The target was a stretch of human nucleolar MIF4G domain-containing protein 1 (NOM1). The site was largely helical, with hydrophobic residues set among charged side chains and loops along its edge. The binder was an antibody Fv.

Target sequence: KKHVKGLLNRLSEPNMASISGQLEELYMAHSRKDMNDTLTSALMGACVTASAMPSRLMMEHVLLVSILHHTVGIEVGAHFLEAVVRKFDAIYKYGSEGKECDNLFTVIAHLYNFHVVQSLLIFDILKKLIGTFTEKDIELILLMLKNVGFSLRKDDALSLKELITEAQTKASGAGSEFQDQTRIRFMLETMLALKNND

Starting design: VH: QVQLVQSGAEVKKPGSSVKVSCKASGYTFESYAMHWVRQAPGQGLEWIGRIIPIFDTANYNQKFKGRATITADKSTSTAYMELSSLRSEDTAVYYCARDRLYSGSYFDYWGQGTLVTVSS VL: QIQLTQSPSSLSASVGDRVTITCSASSSVHYMYWYQQKPGKAPKAWIYYASSLESGVPSRFSGSGSGTDYTLTISSLQPEDFATYYCQQYHRYPLTFGGGTKVEIK

The two are predicted to dock like this:
Amino acid sequence: KKHVKGLLNRLSEPNMASISGQLEELYMAHSRKDMNDTLTSALMGACVTASAMPSRLMMEHVLLVSILHHTVGIEVGAHFLEAVVRKFDAIYKYGSEGKECDNLFTVIAHLYNFHVVQSLLIFDILKKLIGTFTEKDIELILLMLKNVGFSLRKDDALSLKELITEAQTKASGAGSEFQDQTRIRFMLETMLALKNND
Amino acid sequence: QVQLVQSGAEVKKPGSSVKVSCKASGYTFESYAMHWVRQAPGQGLEWIGRIIPIFDTANYNQKFKGRATITADKSTSTAYMELSSLRSEDTAVYYCARDRLYSGSYFDYWGQGTLVTVSS
Amino acid sequence: QIQLTQSPSSLSASVGDRVTITCSASSSVHYMYWYQQKPGKAPKAWIYYASSLESGVPSRFSGSGSGTDYTLTISSLQPEDFATYYCQQYHRYPLTFGGGTKVEIK
Repeated sequence: KKHVKGLLNRLSEPNMASISGQLEELYMAHSRKDMNDTLTSALMGACVTASAMPSRLMMEHVLLVSILHHTVGIEVGAHFLEAVVRKFDAIYKYGSEGKECDNLFTVIAHLYNFHVVQSLLIFDILKKLIGTFTEKDIELILLMLKNVGFSLRKDDALSLKELITEAQTKASGAGSEFQDQTRIRFMLETMLALKNND
Repeated sequence: QVQLVQSGAEVKKPGSSVKVSCKASGYTFESYAMHWVRQAPGQGLEWIGRIIPIFDTANYNQKFKGRATITADKSTSTAYMELSSLRSEDTAVYYCARDRLYSGSYFDYWGQGTLVTVSS
Repeated sequence: QIQLTQSPSSLSASVGDRVTITCSASSSVHYMYWYQQKPGKAPKAWIYYASSLESGVPSRFSGSGSGTDYTLTISSLQPEDFATYYCQQYHRYPLTFGGGTKVEIK
């Protein structure tokens, strides 16, 4: 665990191949379960904090997961994704005053961008947020679209169009419940810009 | 150990509906996508759709849009697939299959299958 | 939707023969997955990421390919390999399967 943490602390784009290679060697020398548990725990500790993580640093950590997922085995990414999703569900249900929820959401966005998960997971999450349609949900929708919106349009423009229609319907029925309609309007404008390739 | 146990065979009349269940055990049910796939007699495999129980969201093959409903009950670790407006060509074995949350996964565990026969 | 064309649709071969099954996608996919299905049974996961063997799959099986063209090879056919083999893509919904290749032992 201490060795894995040390490798993660030094991780950067120029040394990515060296760090991933060393982790691959550790996977060969230890049980897959022990390595998956250790790597996931270390990554969660690094990426899922109450404070905002620098965008490039988070991206580099998730890229490492993607490399190992494809070179060592799909269980690397699956084990990490399970931890991320369970933590997100807990934080989303019970709240957090820090940046943990945003960080987890950004990790999920990077997992999609680096081909660990497919667009349908992203659409499922967005549909859930549109269904509950709280002010927090709107901010999370905007965060996701900022990170993956163009990729979603490229991968499945029809599902994106369907999502926008659901959001428009929900927004038209929600006017009296929100103190500030500006964020709803901005969300809809952002979605329409993605649909129109703007 | 992962197990997916499906409900028993059914015989249905055209125009009716069928609801097939898939009870999961041996893993964290809500954290894995559950897919439904059917196989008509002597034919290949056809994907119907899937659900992710933790998000309670479903997606369907367009071929079945409006006829298929996929749901999950997290408290019983059971997924369901309901197919309405049945026709004779819906006669098939219906399988549930587990997927590891879109991580580039495949269907790693399958239920035993449920034969649905739509009488002509 | 991405169509997968398997070839041949069936084959008959002797124990010890080398058998090759092909799967061609109508557009490029990231990876191909393979399942083995025996009569009366559910499919079993067999090969993932085009070339990685599922746990318990004998080493006489191999997978290869990229883009649109993928193969499953059995280097020395055994009696227990009698089954139908399906390829599957996850690249784009709807998920699709090849039509299957039935392998029969002479």

Every structure and binding change here came from a predictive model's assessment of the interface, and none was measured. Binder residues carry H: or L: for the heavy or light chain, numbered sequentially along each; unprefixed residues are NOM1's.

At the start, CDR-H1 faced Glu82 and Arg86, CDR-H2 covered Val85 and reached Asp124, and the light chain met Ile74, Gln118 and Leu120. Each trial edited the best design so far, the template.

Trial 1 made H:p.Glu30Asp in CDR-H1, where the glutamate formed a salt bridge with Arg86. Computed binding went up, and this became the template. The aspartate kept the bridge, while H:Thr28 settled against Arg86 and H:Ile52 against Asp124. Holding the same charge on a shorter side chain may have drawn the loop closer.

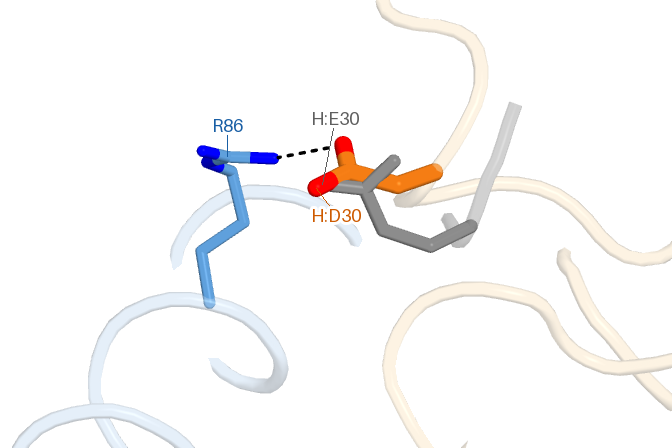
H:p.Glu30Asp beside Arg86, with the old side chain gray, the new one orange and the target blue. These views use one predicted model apiece and draw its polar contacts as dashes; a bond that most other predictions lack is treated as absent in the text.

Trial 2 made L:p.His91Ser in CDR-L3, replacing a histidine that lay against Asp155 and hydrogen-bonded to its backbone. Predicted binding was about level, so the template stayed. The serine only grazed Ser119 and Leu120, but new CDR-H2 contacts with Leu121 and Asp124 may have compensated.

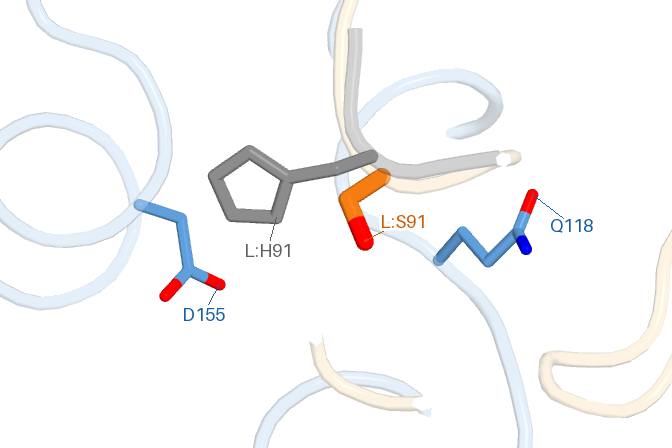
L:p.His91Ser with Gln118 and Asp155.

Trial 3 combined H:p.Tyr27Gly in CDR-H1 with H:p.Ile54Arg and H:p.Thr57Ile in CDR-H2. Of the old residues, only H:Ile54 had steady partners, Val85 and Asp89. The result was a predicted gain, and all three edits were carried forward. H:Ile57 lay against Asp124 and Lys128, while H:Arg54 paired with Asp89 at the price of sitting near the positive Arg86. The added contacts plausibly helped, though no single edit could be credited.

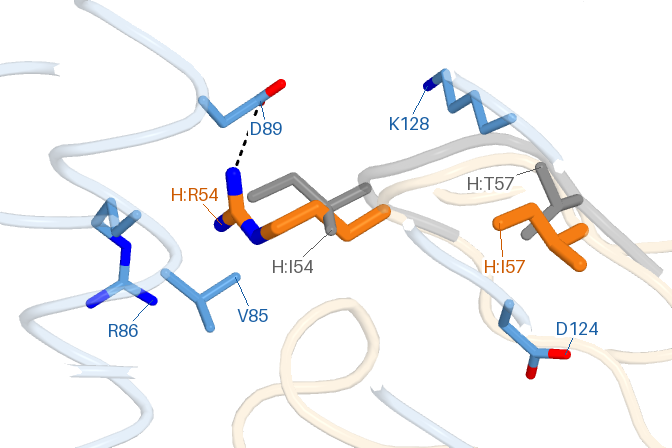
H:p.Ile54Arg and H:p.Thr57Ile with Val85, Arg86, Asp89, Asp124 and Lys128.

Trial 4 made H:p.Arg54Ile, removing the arginine beside Arg86 and Asp89, and H:p.Asp56Asn, at a CDR-H2 residue with no stable contact. Computed binding rose, giving a new template. H:Ile54 rested on Val85, Arg86 and Asp89, H:Asn56 brushed Lys128, and H:Asp30 recovered the bridge to Arg86 that it had lost in trial 3. A branched hydrophobic side chain probably suited this helix face better than a positive charge next to Arg86.

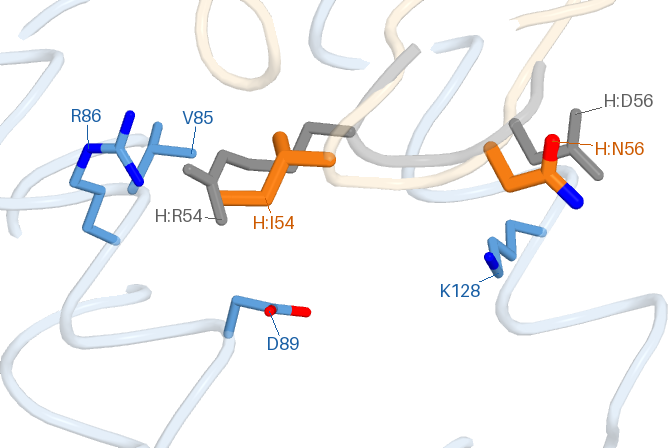
H:p.Arg54Ile and H:p.Asp56Asn with Val85, Arg86, Asp89 and Lys128.

Trial 5 paired H:p.Asn56Asp, at the fringe of Lys128, with L:p.Arg92Lys in CDR-L3, where the arginine bridged to Asp156 and hydrogen-bonded to the Asp155 backbone. The prediction hardly moved, and neither edit was kept. The lysine still touched Asp156 but made neither polar bond, suggesting that those bonds contributed little. H:Asp56 remained marginal.

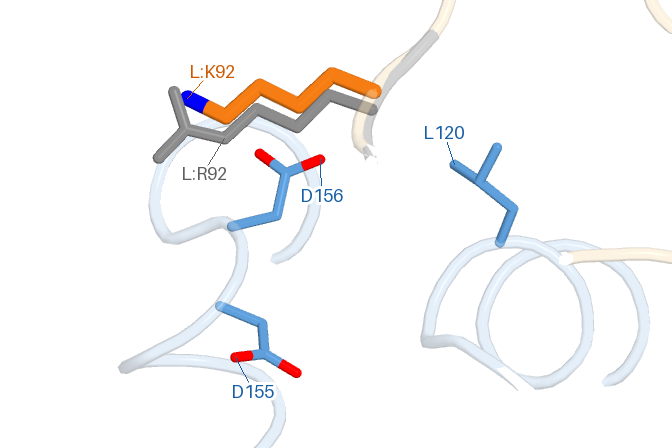
L:p.Arg92Lys with Leu120, Asp155 and Asp156.

Trial 6 brought together H:p.Ile57Tyr, H:p.Gly104Asn, L:p.Tyr31Lys and L:p.Tyr49Phe. H:Ile57 had contacted Asp124 and Lys128, while H:Gly104 in CDR-H3 and L:Tyr31 in CDR-L1 skimmed Gln118. L:Tyr49 in CDR-L2 had hydrogen-bonded to His69 and leaned on Ile74. Computed binding went down, and the set was dropped. H:Tyr57 added Lys127 and H:Asn104 reached Ile74, but both edited light-chain residues disengaged, and H:Thr28 let go of Glu82. Those losses may have outweighed the additions.

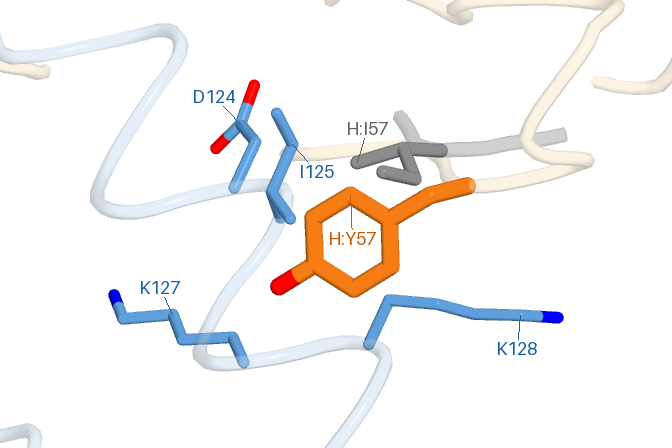
H:p.Ile57Tyr with Asp124, Ile125, Lys127 and Lys128.

Trial 7 made H:p.Thr28Ser, at a CDR-H1 residue hydrogen-bonded to Glu82, along with H:p.Asn56Asp near Lys128. There was no clear predicted change, and the template stood. The serine bonded to both Glu82 and Arg86, and H:Asp56 still only brushed Lys128. The hydroxyl shared by serine and threonine seemed sufficient here.

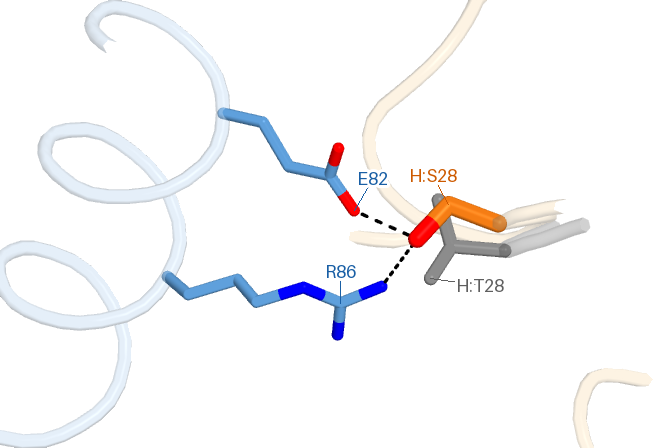
H:p.Thr28Ser with Glu82 and Arg86.

Trial 8 combined H:p.Asp30Tyr, H:p.Ile57Arg, H:p.Gly104Tyr and, in CDR-L3, L:p.Tyr90Leu. The old residues had, respectively, bridged to Arg86, lain against Asp124 and Lys128, grazed Gln118, and covered Gln118 and Leu120. A large predicted loss ruled the set out. The antibody could no longer be placed reliably, so its contacts could not be interpreted. Removing a salt bridge, putting arginine near Lys128 and crowding a glycine position were all possible causes.

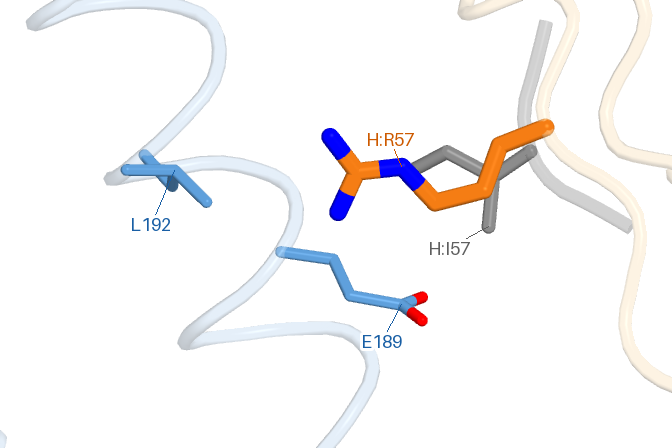
H:p.Ile57Arg with Glu189 and Leu192, the old binder superimposed on the new pose.

Trial 9 made H:p.Asn56Asp, H:p.Ile57Lys, L:p.His30Asn and L:p.Tyr49Ala. Both heavy-chain residues had sat by Lys128, with H:Ile57 also on Asp124. L:His30 in CDR-L1 had hydrogen-bonded to Asp155, and L:Tyr49 had held His69 and Ile74. Computed binding went up slightly, and all four edits entered the template. Of the new residues only H:Lys57 made steady contact, with Lys128, presumably through its aliphatic stem. Elsewhere H:Ser31 met Val85, H:Phe55 met Leu121 and the framework residue H:Lys74 bridged to Asp89, although H:Asp30 lost its bridge. A small shift of the heavy chain on the helices might account for the gain.

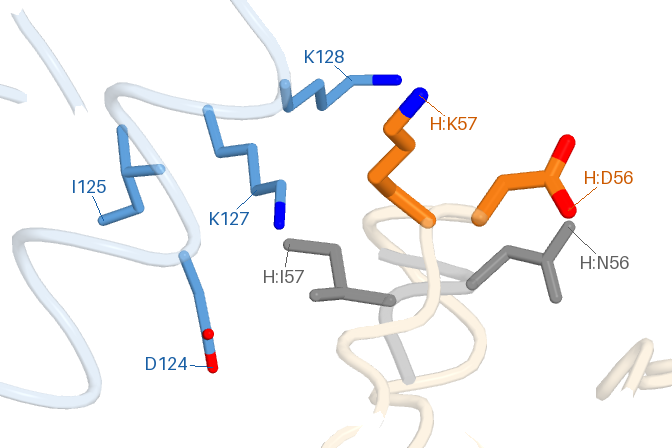
H:p.Ile57Lys and H:p.Asn56Asp with Asp124, Ile125, Lys127 and Lys128.

Trial 10 joined H:p.Lys57Thr, at the Lys128 contact, to H:p.Leu101Met in CDR-H3, where the leucine lightly touched Leu81 and Val117. Predicted binding held about steady, leaving the template unchanged. The threonine contacted Lys127 and Lys128. The methionine also approached Val85 and Leu121, but perhaps too loosely to bury much more hydrophobic surface.

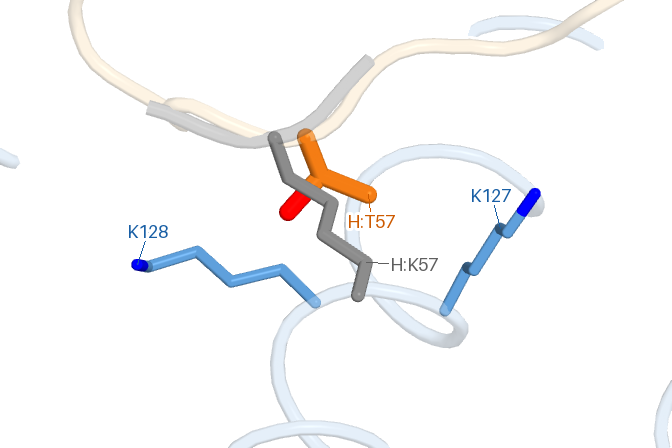
H:p.Lys57Thr with Lys127 and Lys128.

Trial 11 made H:p.Gly27Tyr, H:p.Lys57Ile and, in CDR-H3, H:p.Ser105Asp. Only the lysine had had a regular partner, Lys128. This gave a predicted loss and was not retained. H:Asp105 hydrogen-bonded to Gln118 and H:Ile57 regained Asp124, while H:Tyr27 found no lasting contact. However, H:Thr28 left Glu82 and H:Ser31 left Val85, hinting that CDR-H1 had been displaced.

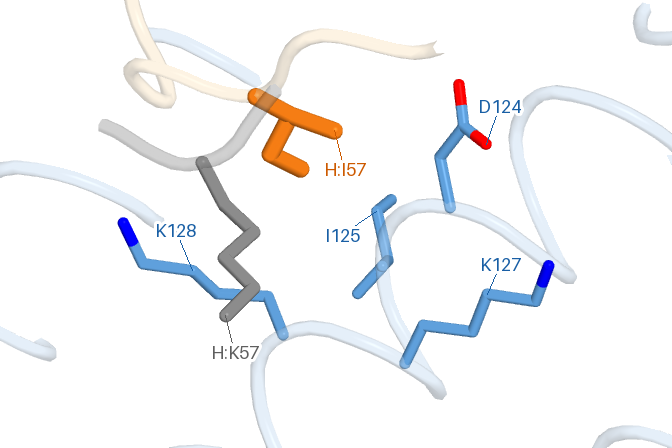
H:p.Lys57Ile with Asp124, Ile125, Lys127 and Lys128.

Trial 12 coupled H:p.Lys57Thr, again at Lys128, with H:p.Asp99Glu, at a CDR-H3 residue lacking any steady target contact. Computed binding fell sharply, and the template stayed. The threonine touched Asp124, the glutamate found no target partner, and H:Ser31 slipped off Val85 and Arg86. These contacts did not explain so large a loss. Since H:Thr57 had been tolerated in trial 10, suspicion fell on H:Glu99, whose extra methylene may have disturbed the base of the loop.

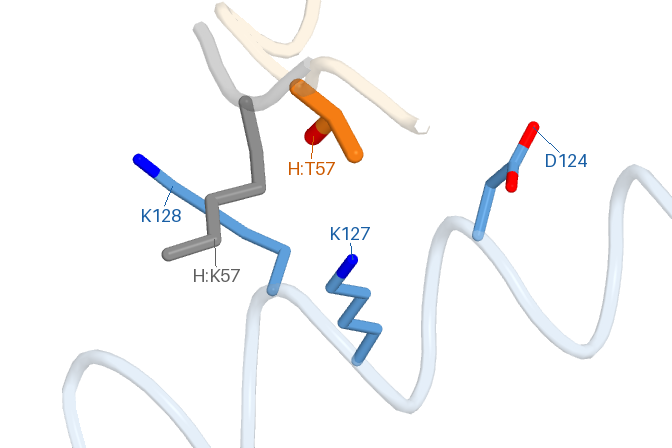
H:p.Lys57Thr with Asp124, Lys127 and Lys128.

Trial 13 made just H:p.Gly27Tyr and H:p.Lys57Ile, replacing the noncontacting glycine and the lysine against Lys128. Computed binding dropped, and the pair was discarded. H:Ile57 touched Asp124 and Lys128 and H:Tyr27 remained unengaged, while H:Ser31 lost Val85 and H:Phe55 lost Leu121. The pair thus lowered the prediction without trial 11's H:Asp105, possibly by loosening that packing, but the two edits could not be separated.

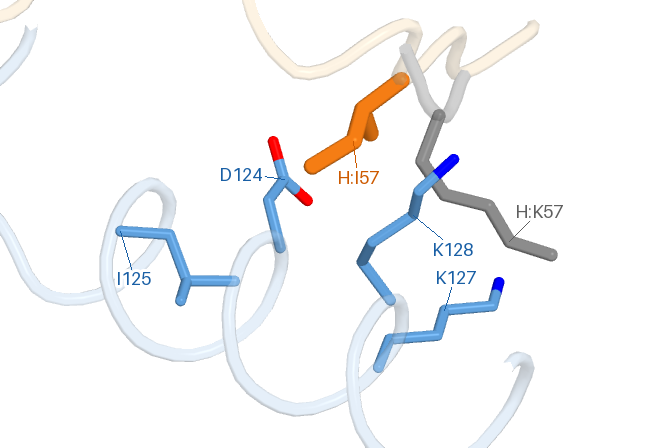
H:p.Lys57Ile among Asp124, Ile125, Lys127 and Lys128.

Trial 14 repeated H:p.Gly27Tyr and H:p.Lys57Ile and added L:p.His91Tyr, where the histidine now only skimmed Ser119, Leu120 and Asp155. The outcome was a predicted loss, so the template was retained. L:Tyr91 hydrogen-bonded to Asp155, but the same Val85 and Leu121 contacts disappeared. A polar bond at the rim apparently could not offset the heavy-chain pair.

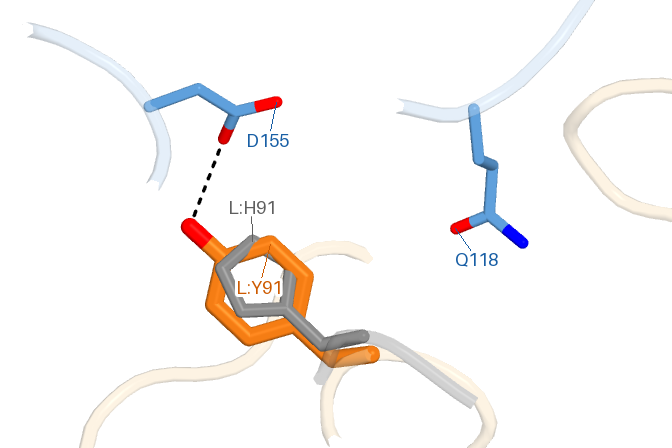
L:p.His91Tyr with Gln118 and Asp155.

The best design overall came from trial 9, with a confidently modelled interface and a large predicted gain over the start. Its net edits were H:p.Tyr27Gly, H:p.Glu30Asp, H:p.Thr57Lys, L:p.His30Asn and L:p.Tyr49Ala.

Final design: VH: QVQLVQSGAEVKKPGSSVKVSCKASGGTFDSYAMHWVRQAPGQGLEWIGRIIPIFDKANYNQKFKGRATITADKSTSTAYMELSSLRSEDTAVYYCARDRLYSGSYFDYWGQGTLVTVSS VL: QIQLTQSPSSLSASVGDRVTITCSASSSVNYMYWYQQKPGKAPKAWIYAASSLESGVPSRFSGSGSGTDYTLTISSLQPEDFATYYCQQYHRYPLTFGGGTKVEIK

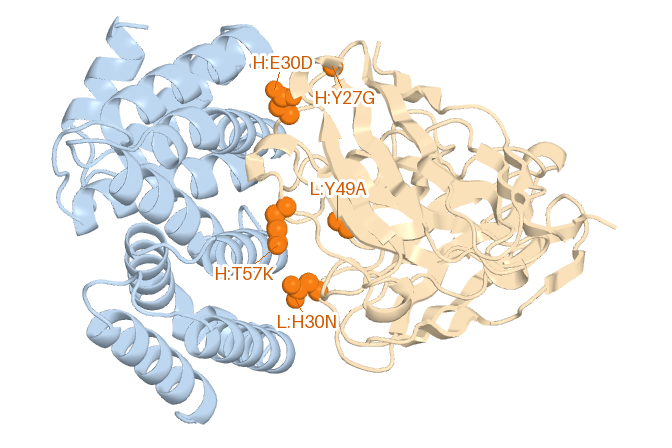
The final complex, with NOM1 pale blue, the binder pale orange and side chains that differ from the start as orange spheres.

For this target, the predictions favored a hydrophobic centre, with H:Ile54 and H:Phe55 over Val85, Phe88, Leu121 and Ile125, flanked by H:Tyr102 on Ile74 and Ala78 and by L:Tyr90 and L:Tyr93 on Leu120. The surrounding acids took hydroxyls or positive charges: H:Thr28 and H:Tyr32 at Glu82, H:Arg50 at Asp124, H:Lys74 at Asp89, H:Arg100 at Glu75 and L:Arg92 at Asp156. Most of these positions were never edited, so their importance was inferred from the modelled structure.

Among the edited positions, the predictions preferred the short acid H:Asp30 and the combination of small H:Gly27 with H:Lys57. They tolerated H:Ser28, L:Lys92 and the loss of light-chain hydrogen bonds to Asp155. They argued against restoring H:Tyr27 and H:Ile57 together and, less certainly, against placing H:Arg54 beside Arg86 or lengthening H:Asp99, which seemed to matter without any steady contact with NOM1.